The starting design is a 65-residue helical minibinder against an ABM domain-containing protein from Basidiomycota.

Target sequence: MVYTIIVHLKAKDLDSAEKIAWKLVDAATVYRKDKEQLGWLVHRDPKDPLKFAIVERFVNEASQKYHLENPYWLTFDPYVIPLLDGPMDLTRWEELPVPEPNQDSFEAGQKAQ

Starting design: GNEEEEEEIEELLEEIFAEAEKKPERVRKFVLKNIAEVFKDEDKEFIIAALRTLLESLRKRKGFH

Every structure and binding effect described here is computed, not measured.

The binder lays its second and third helices across a largely helical stretch of the target, from Pro71 to Leu83. On helix 2, Arg26, Phe30, Val38 and Phe39 cover target Pro71, Tyr72, Thr75 and Tyr79. On helix 3, Phe46, Ala49, Thr53, Leu54, Ser57 and Leu58 follow the target surface from Leu83 back to Trp73. Binder Glu42, in the connecting loop, pairs with target Lys19, and the binder's C-terminal tail reaches toward the target's strands.

## Variant 1: F64H

Binder Phe64, in the tail, makes a backbone hydrogen bond to target Asp77. With histidine here, the variant looks like neither a better nor a worse binder than the baseline in the prediction. His64 only grazes target His67, Leu68 and Asp77, and the phenyl ring it replaces probably contributes little. The starting design remains the baseline.

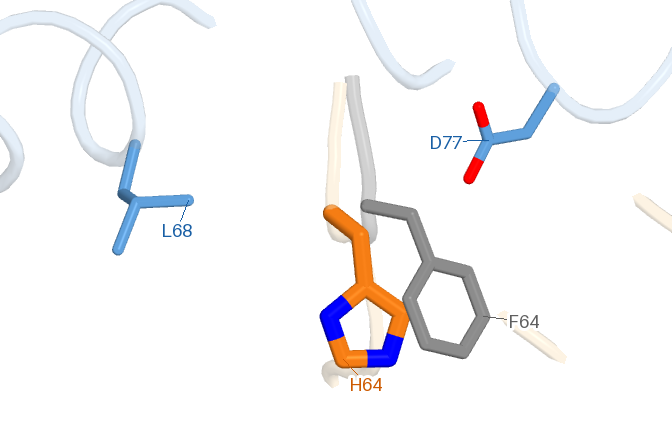
F64H beside target Leu68 and Asp77, with the old side chain in gray, the new one in orange and target residues in blue. These views use one predicted model apiece and draw its polar contacts as dashes; some don't hold up in repeat predictions, and the text doesn't count them.

## Variant 2: E42R/F46H

Binder Glu42 forms a salt bridge with target Lys19 and a hydrogen bond to Tyr79, while binder Phe46, on helix 3, rests against target Tyr79, Pro82 and Leu83. The E42R/F46H variant is predicted to leave the binder far less able to bind the target. No reliable bound arrangement emerges. A positive charge beside the lysine and a more polar ring on a hydrophobic patch could each be responsible. Neither substitution is kept.

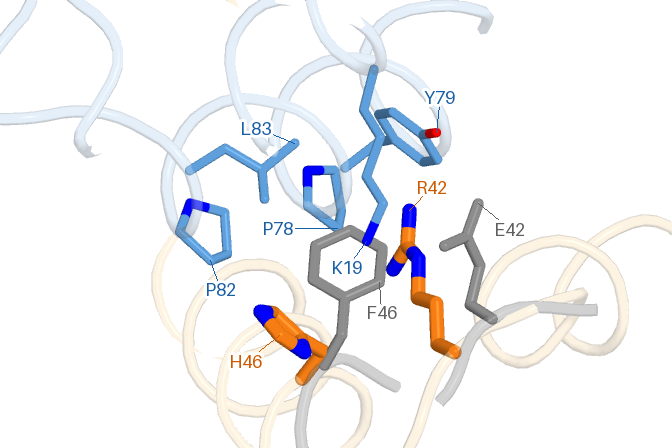
E42R and F46H with target Lys19, Pro78, Tyr79, Pro82 and Leu83.

## Variant 3: F46D

Binder Phe46 now changes alone, with aspartate replacing the ring that covers target Tyr79, Pro82 and Leu83. Computed recognition of the target is far poorer than the baseline's, and the binder cannot be placed with confidence. A short carboxylate probably loses the ring's packing and is also costly to shield from water. Phe46 stays.

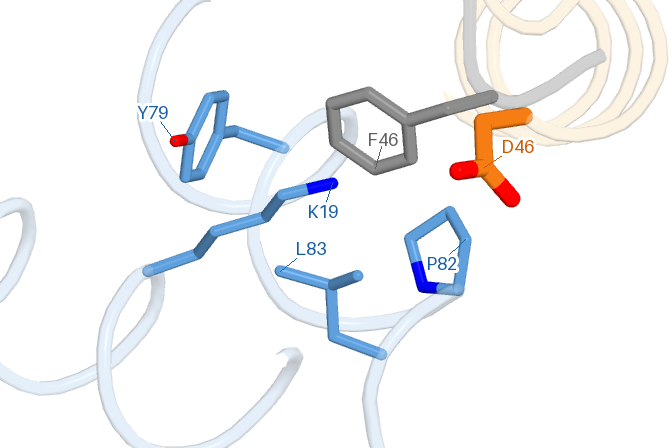
F46D with target Lys19, Tyr79, Pro82 and Leu83.

## Variant 4: E42K/L58D

Lysine replaces binder Glu42, the partner of target Lys19 and Tyr79, and aspartate replaces binder Leu58, which touches target Leu74 from late in helix 3. Predicted affinity is far lower than the baseline's, with no trustworthy complex to inspect. Charge repulsion at the loop and a lost hydrophobic contact are both plausible causes, but this variant cannot separate them. Both substitutions are dropped.

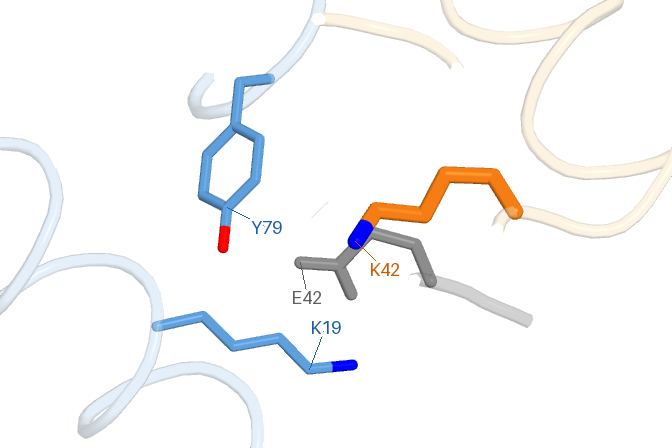
E42K with target Lys19 and Tyr79.

## Variant 5: G63P

Binder Gly63, in the tail, makes only glancing contact with target Leu68, Trp73 and Asp77. Modelling suggests that G63P enhances recognition of the target.

Pro63 lies against target Trp73. Proline offers a nonpolar ring to the indole and restricts the backbone, which may steady the tail. Helix 2 contacts also shift: binder Lys33 now pairs with target Asp26 and touches Thr75, though it comes near the like-charged Lys23. Binder Val38 and Phe39 leave target Thr75 and Tyr79, and binder Arg26 loses a hydrogen bond to the backbone of target Glu69. G63P becomes the baseline.

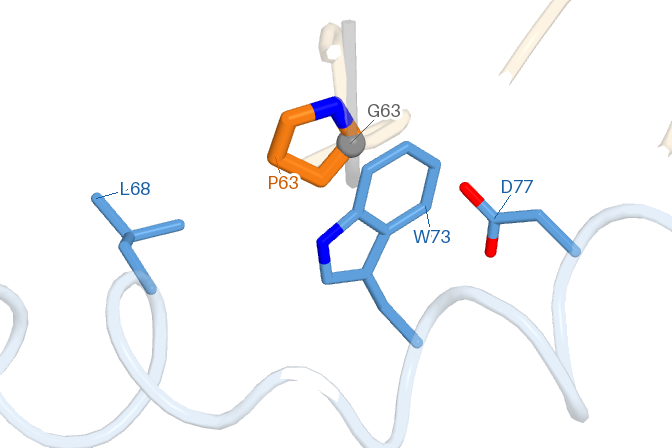
G63P with target Leu68, Trp73 and Asp77.

## Variant 6: E37L

In this baseline, binder Glu37 on helix 2 lies against target Trp22 and Tyr79 and forms a salt bridge with Lys23, close to the like-charged Asp26. The modelled E37L variant looks like a much worse binder. Leucine still touches both aromatic residues and Lys23 but cannot form the salt bridge, and binder Asn34 loses a hydrogen bond to the backbone of target Thr75. Packing alone apparently cannot replace these polar interactions, so Glu37 stays.

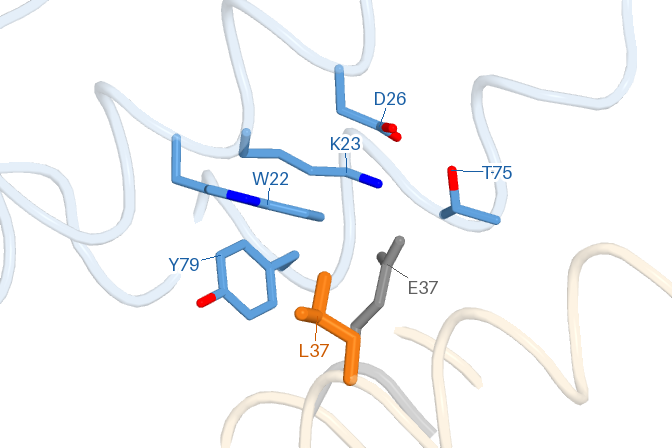
E37L with target Trp22, Lys23, Asp26, Thr75 and Tyr79.

## Variant 7: A49V

Binder Ala49, on helix 3, sits against target Pro82. A49V is expected to leave the binder much less able to bind than the baseline. Valine keeps that contact, but binder Lys33 leaves target Asp26 and Thr75, while binder Val38, Phe39 and Glu42 regain contacts seen at the start. The branched side chain may be too bulky for this close approach and nudge the binder out of position. It is not retained.

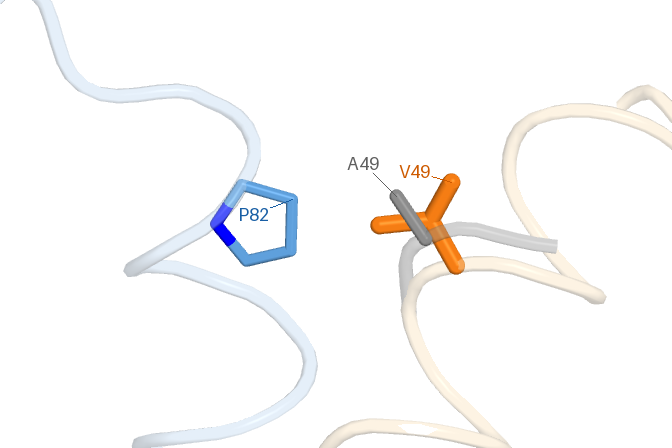
A49V with target Pro82.

## Variant 8: E37R

Arginine reverses the charge of binder Glu37, which pairs with target Lys23 beside Trp22 and Tyr79. Predicted recognition is far poorer than the baseline's. Arg37 keeps the aromatic contacts, but its salt bridge is gone, as is the one between binder Lys33 and target Asp26. As with leucine, disruption of this polar cluster is the likely cost. The baseline holds.

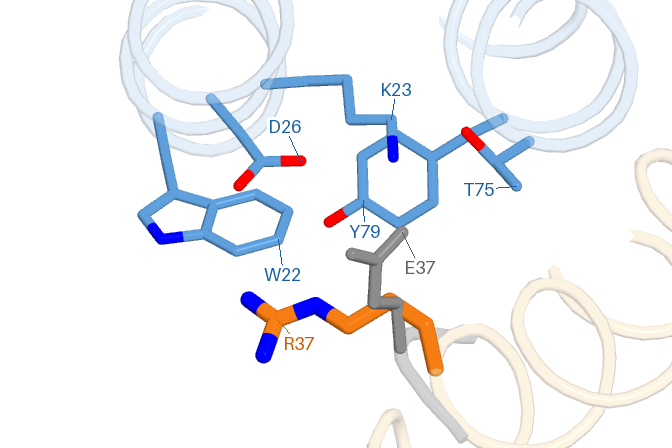
E37R with target Trp22, Lys23, Asp26, Thr75 and Tyr79.

## Variant 9: H65W

The binder's last residue, His65, hydrogen-bonds to target Glu56 and touches Leu90. With tryptophan here, predicted affinity is higher than the baseline's.

Trp65 settles among target Val7, Ile54, Glu56, Phe76, Met88 and Leu90 and makes a backbone hydrogen bond to His67. The larger ring probably fills this mostly hydrophobic pocket more completely. Binder Phe64 leaves target Met88 and moves its backbone hydrogen bond from Asp77 to Arg92, while binder Asn34 gains contact with target Pro78. The baseline is now G63P/H65W.

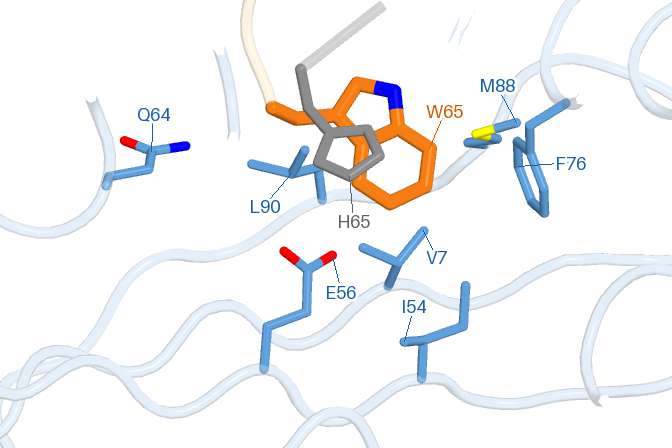
H65W with target Val7, Ile54, Glu56, Phe76, Met88 and Leu90.

## Variant 10: L54I

Binder Leu54, midway along helix 3, leans on target Pro78. The model suggests that L54I greatly hinders recognition of the target. Isoleucine still reaches the proline, but binder Phe30, Asn34 and Glu37 lose packing against target Thr75, Pro78 and Tyr79, respectively, and new contacts form at target Leu74 and Lys19. Branching closer to the backbone may alter how the two helices sit together. Leu54 stays.

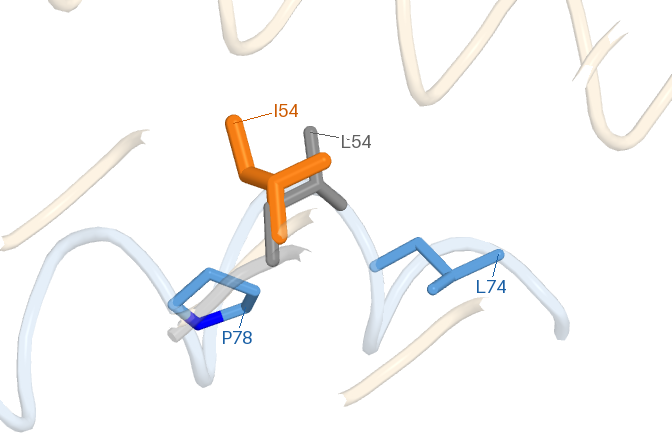
Binder L54I with target Leu74 and Pro78.

## Variant 11: A49N

Asparagine replaces binder Ala49 opposite target Pro82. In the prediction, this variant looks like a far worse binder than the baseline and is dropped. Asn49 still touches the proline and nothing else changes, so the contacts do not explain the result. Together with A49V, it suggests that the position has little room for a larger side chain.

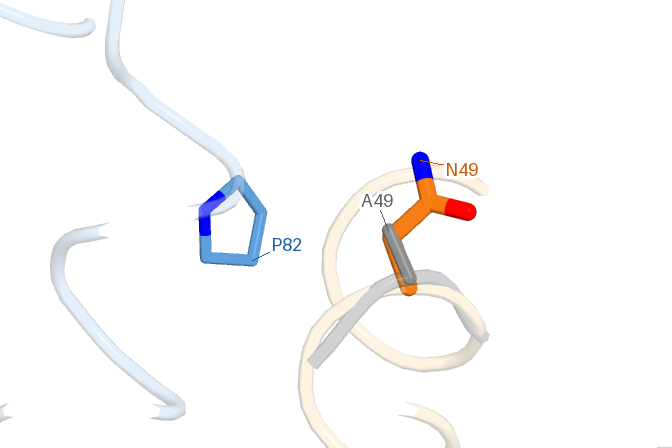
A49N with target Pro82.

## Variant 12: F46A

Alanine removes the ring that binder Phe46 sets against target Tyr79, Pro82 and Leu83. F46A is predicted to leave the binder far less able to bind, and no dependable docked structure results. Since alanine adds no charge, loss of the ring's packing seems enough to undermine the interface. The baseline is unchanged.

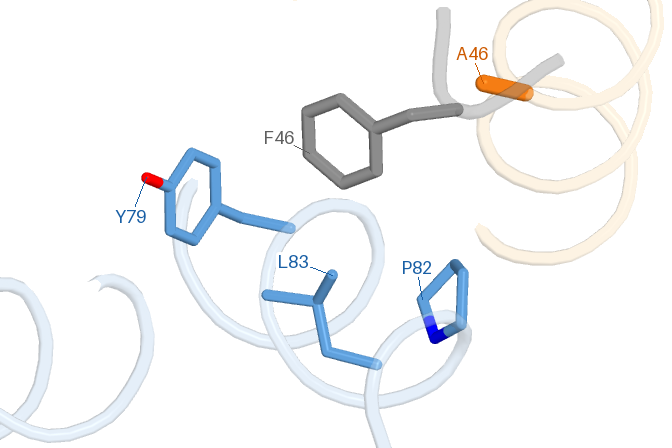
F46A with target Tyr79, Pro82 and Leu83.

## Variant 13: S57G

Binder Ser57, on helix 3, touches target Trp73. In the S57G variant, computed recognition is poorer than the baseline's. Glycine only brushes target Trp73 and Leu74, although binder Leu54 gains contact with the latter. The reduced packing and glycine's tendency to loosen helices may both contribute. Ser57 is kept.

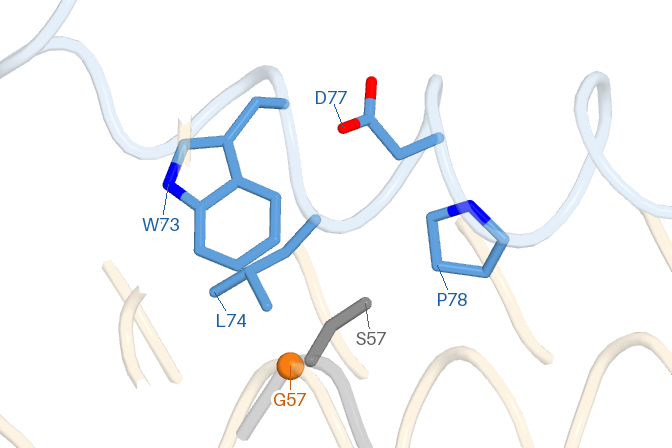
S57G with target Trp73, Leu74, Asp77 and Pro78.

## Variant 14: F30Y/T53V

Binder Phe30, on helix 2, covers target Pro71, Tyr72 and Thr75, and binder Thr53, on helix 3, meets target Pro78 and Ile81. Predicted affinity for F30Y/T53V is higher than the baseline's.

Tyr30 keeps the same neighbours, while Val53 keeps its own and adds target Asp77. Valine has threonine's shape with a methyl in place of the hydroxyl, which may suit the nonpolar proline and isoleucine. Tyrosine preserves the aromatic packing and adds a polar tip. Neither substitution is tried alone, so the gain belongs to the pair. The baseline becomes F30Y/T53V/G63P/H65W.

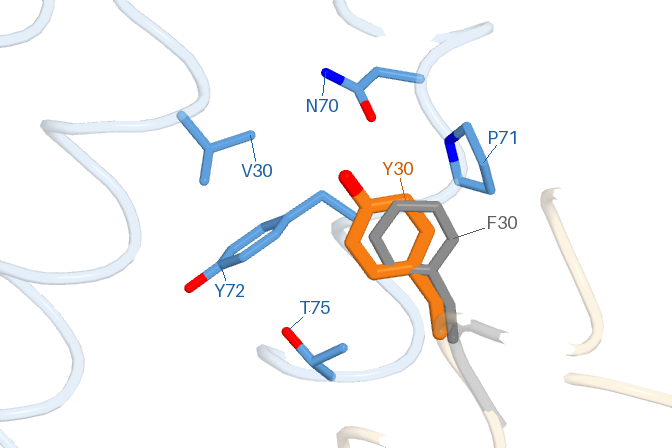
Binder F30Y with target Val30, Asn70, Pro71, Tyr72 and Thr75.

## Variant 15: F46V

Valine replaces binder Phe46 over target Tyr79, Pro82 and Leu83. Modelling suggests that F46V severely hinders recognition relative to the baseline. Val46 is left with only a faint contact to target Leu83. Being hydrophobic appears insufficient here without the reach and broad face of the ring, so Phe46 stays.

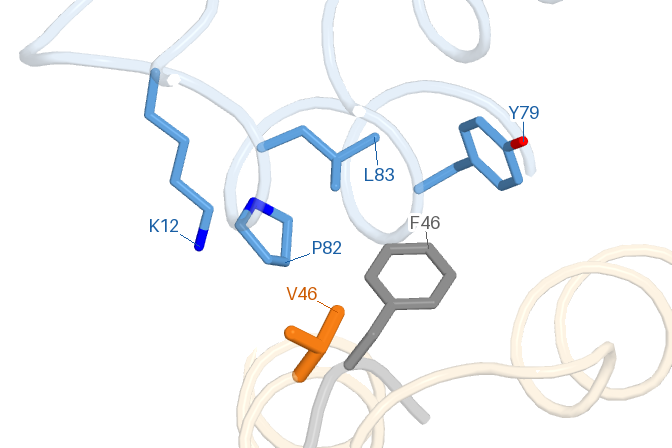
F46V with target Lys12, Tyr79, Pro82 and Leu83.

## Variant 16: E37Q

Glutamine keeps the shape but removes the charge of binder Glu37, which contacts target Trp22, Tyr79 and Lys23. The modelled variant looks like a worse binder than the baseline. Gln37 still touches target Trp22 and hydrogen-bonds to Lys23, but it leaves Tyr79, and binder Lys33 loses its salt bridge to target Asp26. The hydrogen bond may partly replace the charge pairing, which would explain a milder loss than with leucine or arginine. Glu37 is retained.

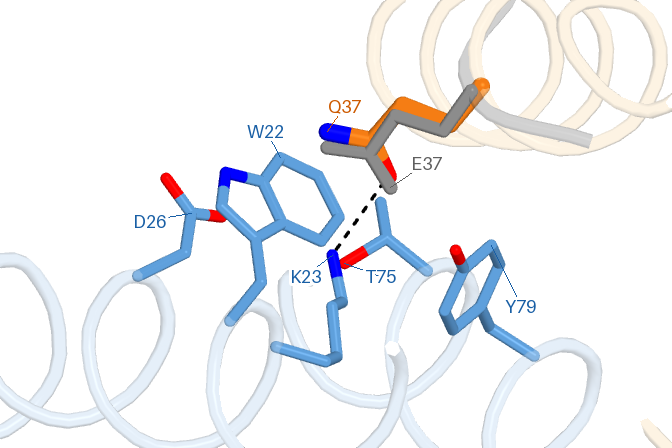
E37Q with target Trp22, Lys23, Asp26, Thr75 and Tyr79.

## Variant 17: F64S/W65Q

Binder Phe64 makes a backbone hydrogen bond to target Arg92, and binder Trp65 occupies the pocket by the target's strands. F64S/W65Q is expected to leave the binder about as able to bind as the baseline.

Ser64 hydrogen-bonds to target Asp77 through both backbone and side chain and touches Met88. Gln65 bonds similarly to target His67 and lies against Phe76 and Leu90, while binder Leu54 gains contact with target Leu74. The new polar bonds may offset the lost packing, though the two substitutions cannot be judged separately. The baseline stands.

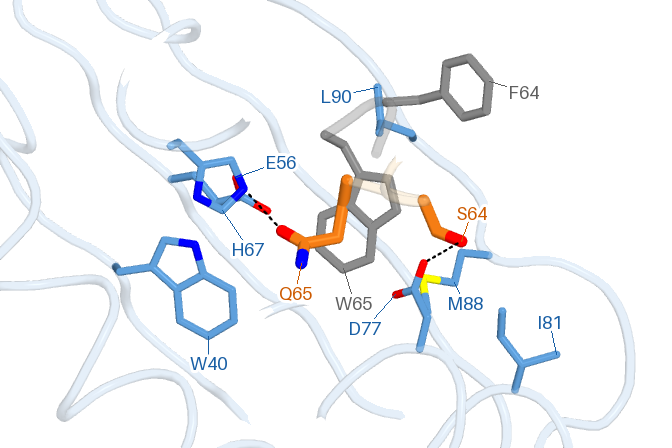
F64S and W65Q with target Trp40, Glu56, His67, Asp77, Met88 and Leu90.

## The final design

The best design is F30Y/T53V/G63P/H65W. It is predicted to bind far better than the starting design, with a confidently modelled interface.

Final sequence: GNEEEEEEIEELLEEIFAEAEKKPERVRKYVLKNIAEVFKDEDKEFIIAALRVLLESLRKRKPFW

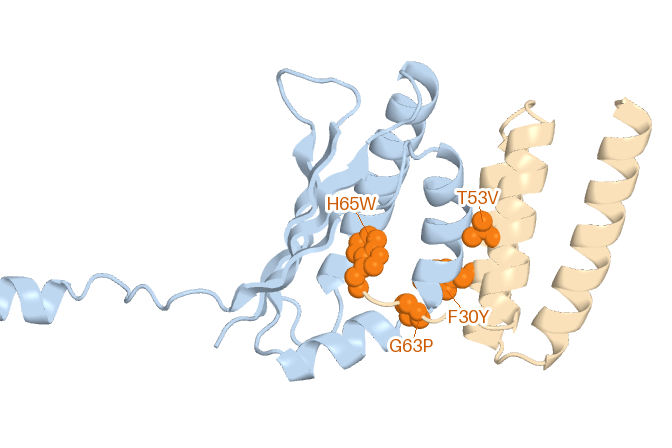
The final complex, with the target in pale blue, the binder in pale orange and the side chains that differ from the start as orange spheres.

## What this target wants from a binder

On binder helix 3, the predictions favor phenylalanine at 46 to span target Tyr79, Pro82 and Leu83, a small alanine at 49 against Pro82, leucine at 54 on Pro78, and serine over glycine at 57 beside Trp73. On helix 2, they favor glutamate at 37 to pair with target Lys23, next to the salt bridge from binder Lys33 to target Asp26. Binder Tyr30 and Val53 are favored as a pair.

In the binder's tail, proline at 63 is preferred against target Trp73, and tryptophan is preferred to histidine at 65. The last two positions allow some freedom, since a hydrogen-bonding Ser64 and Gln65 together are predicted to serve about as well.

The predictions argue against smaller or charged replacements for binder Phe46, added bulk at 49, isoleucine at 54 and loss of the negative charge at 37. A positive charge at 42 and aspartate at 58 are also suspect, but both appear only in double substitutions.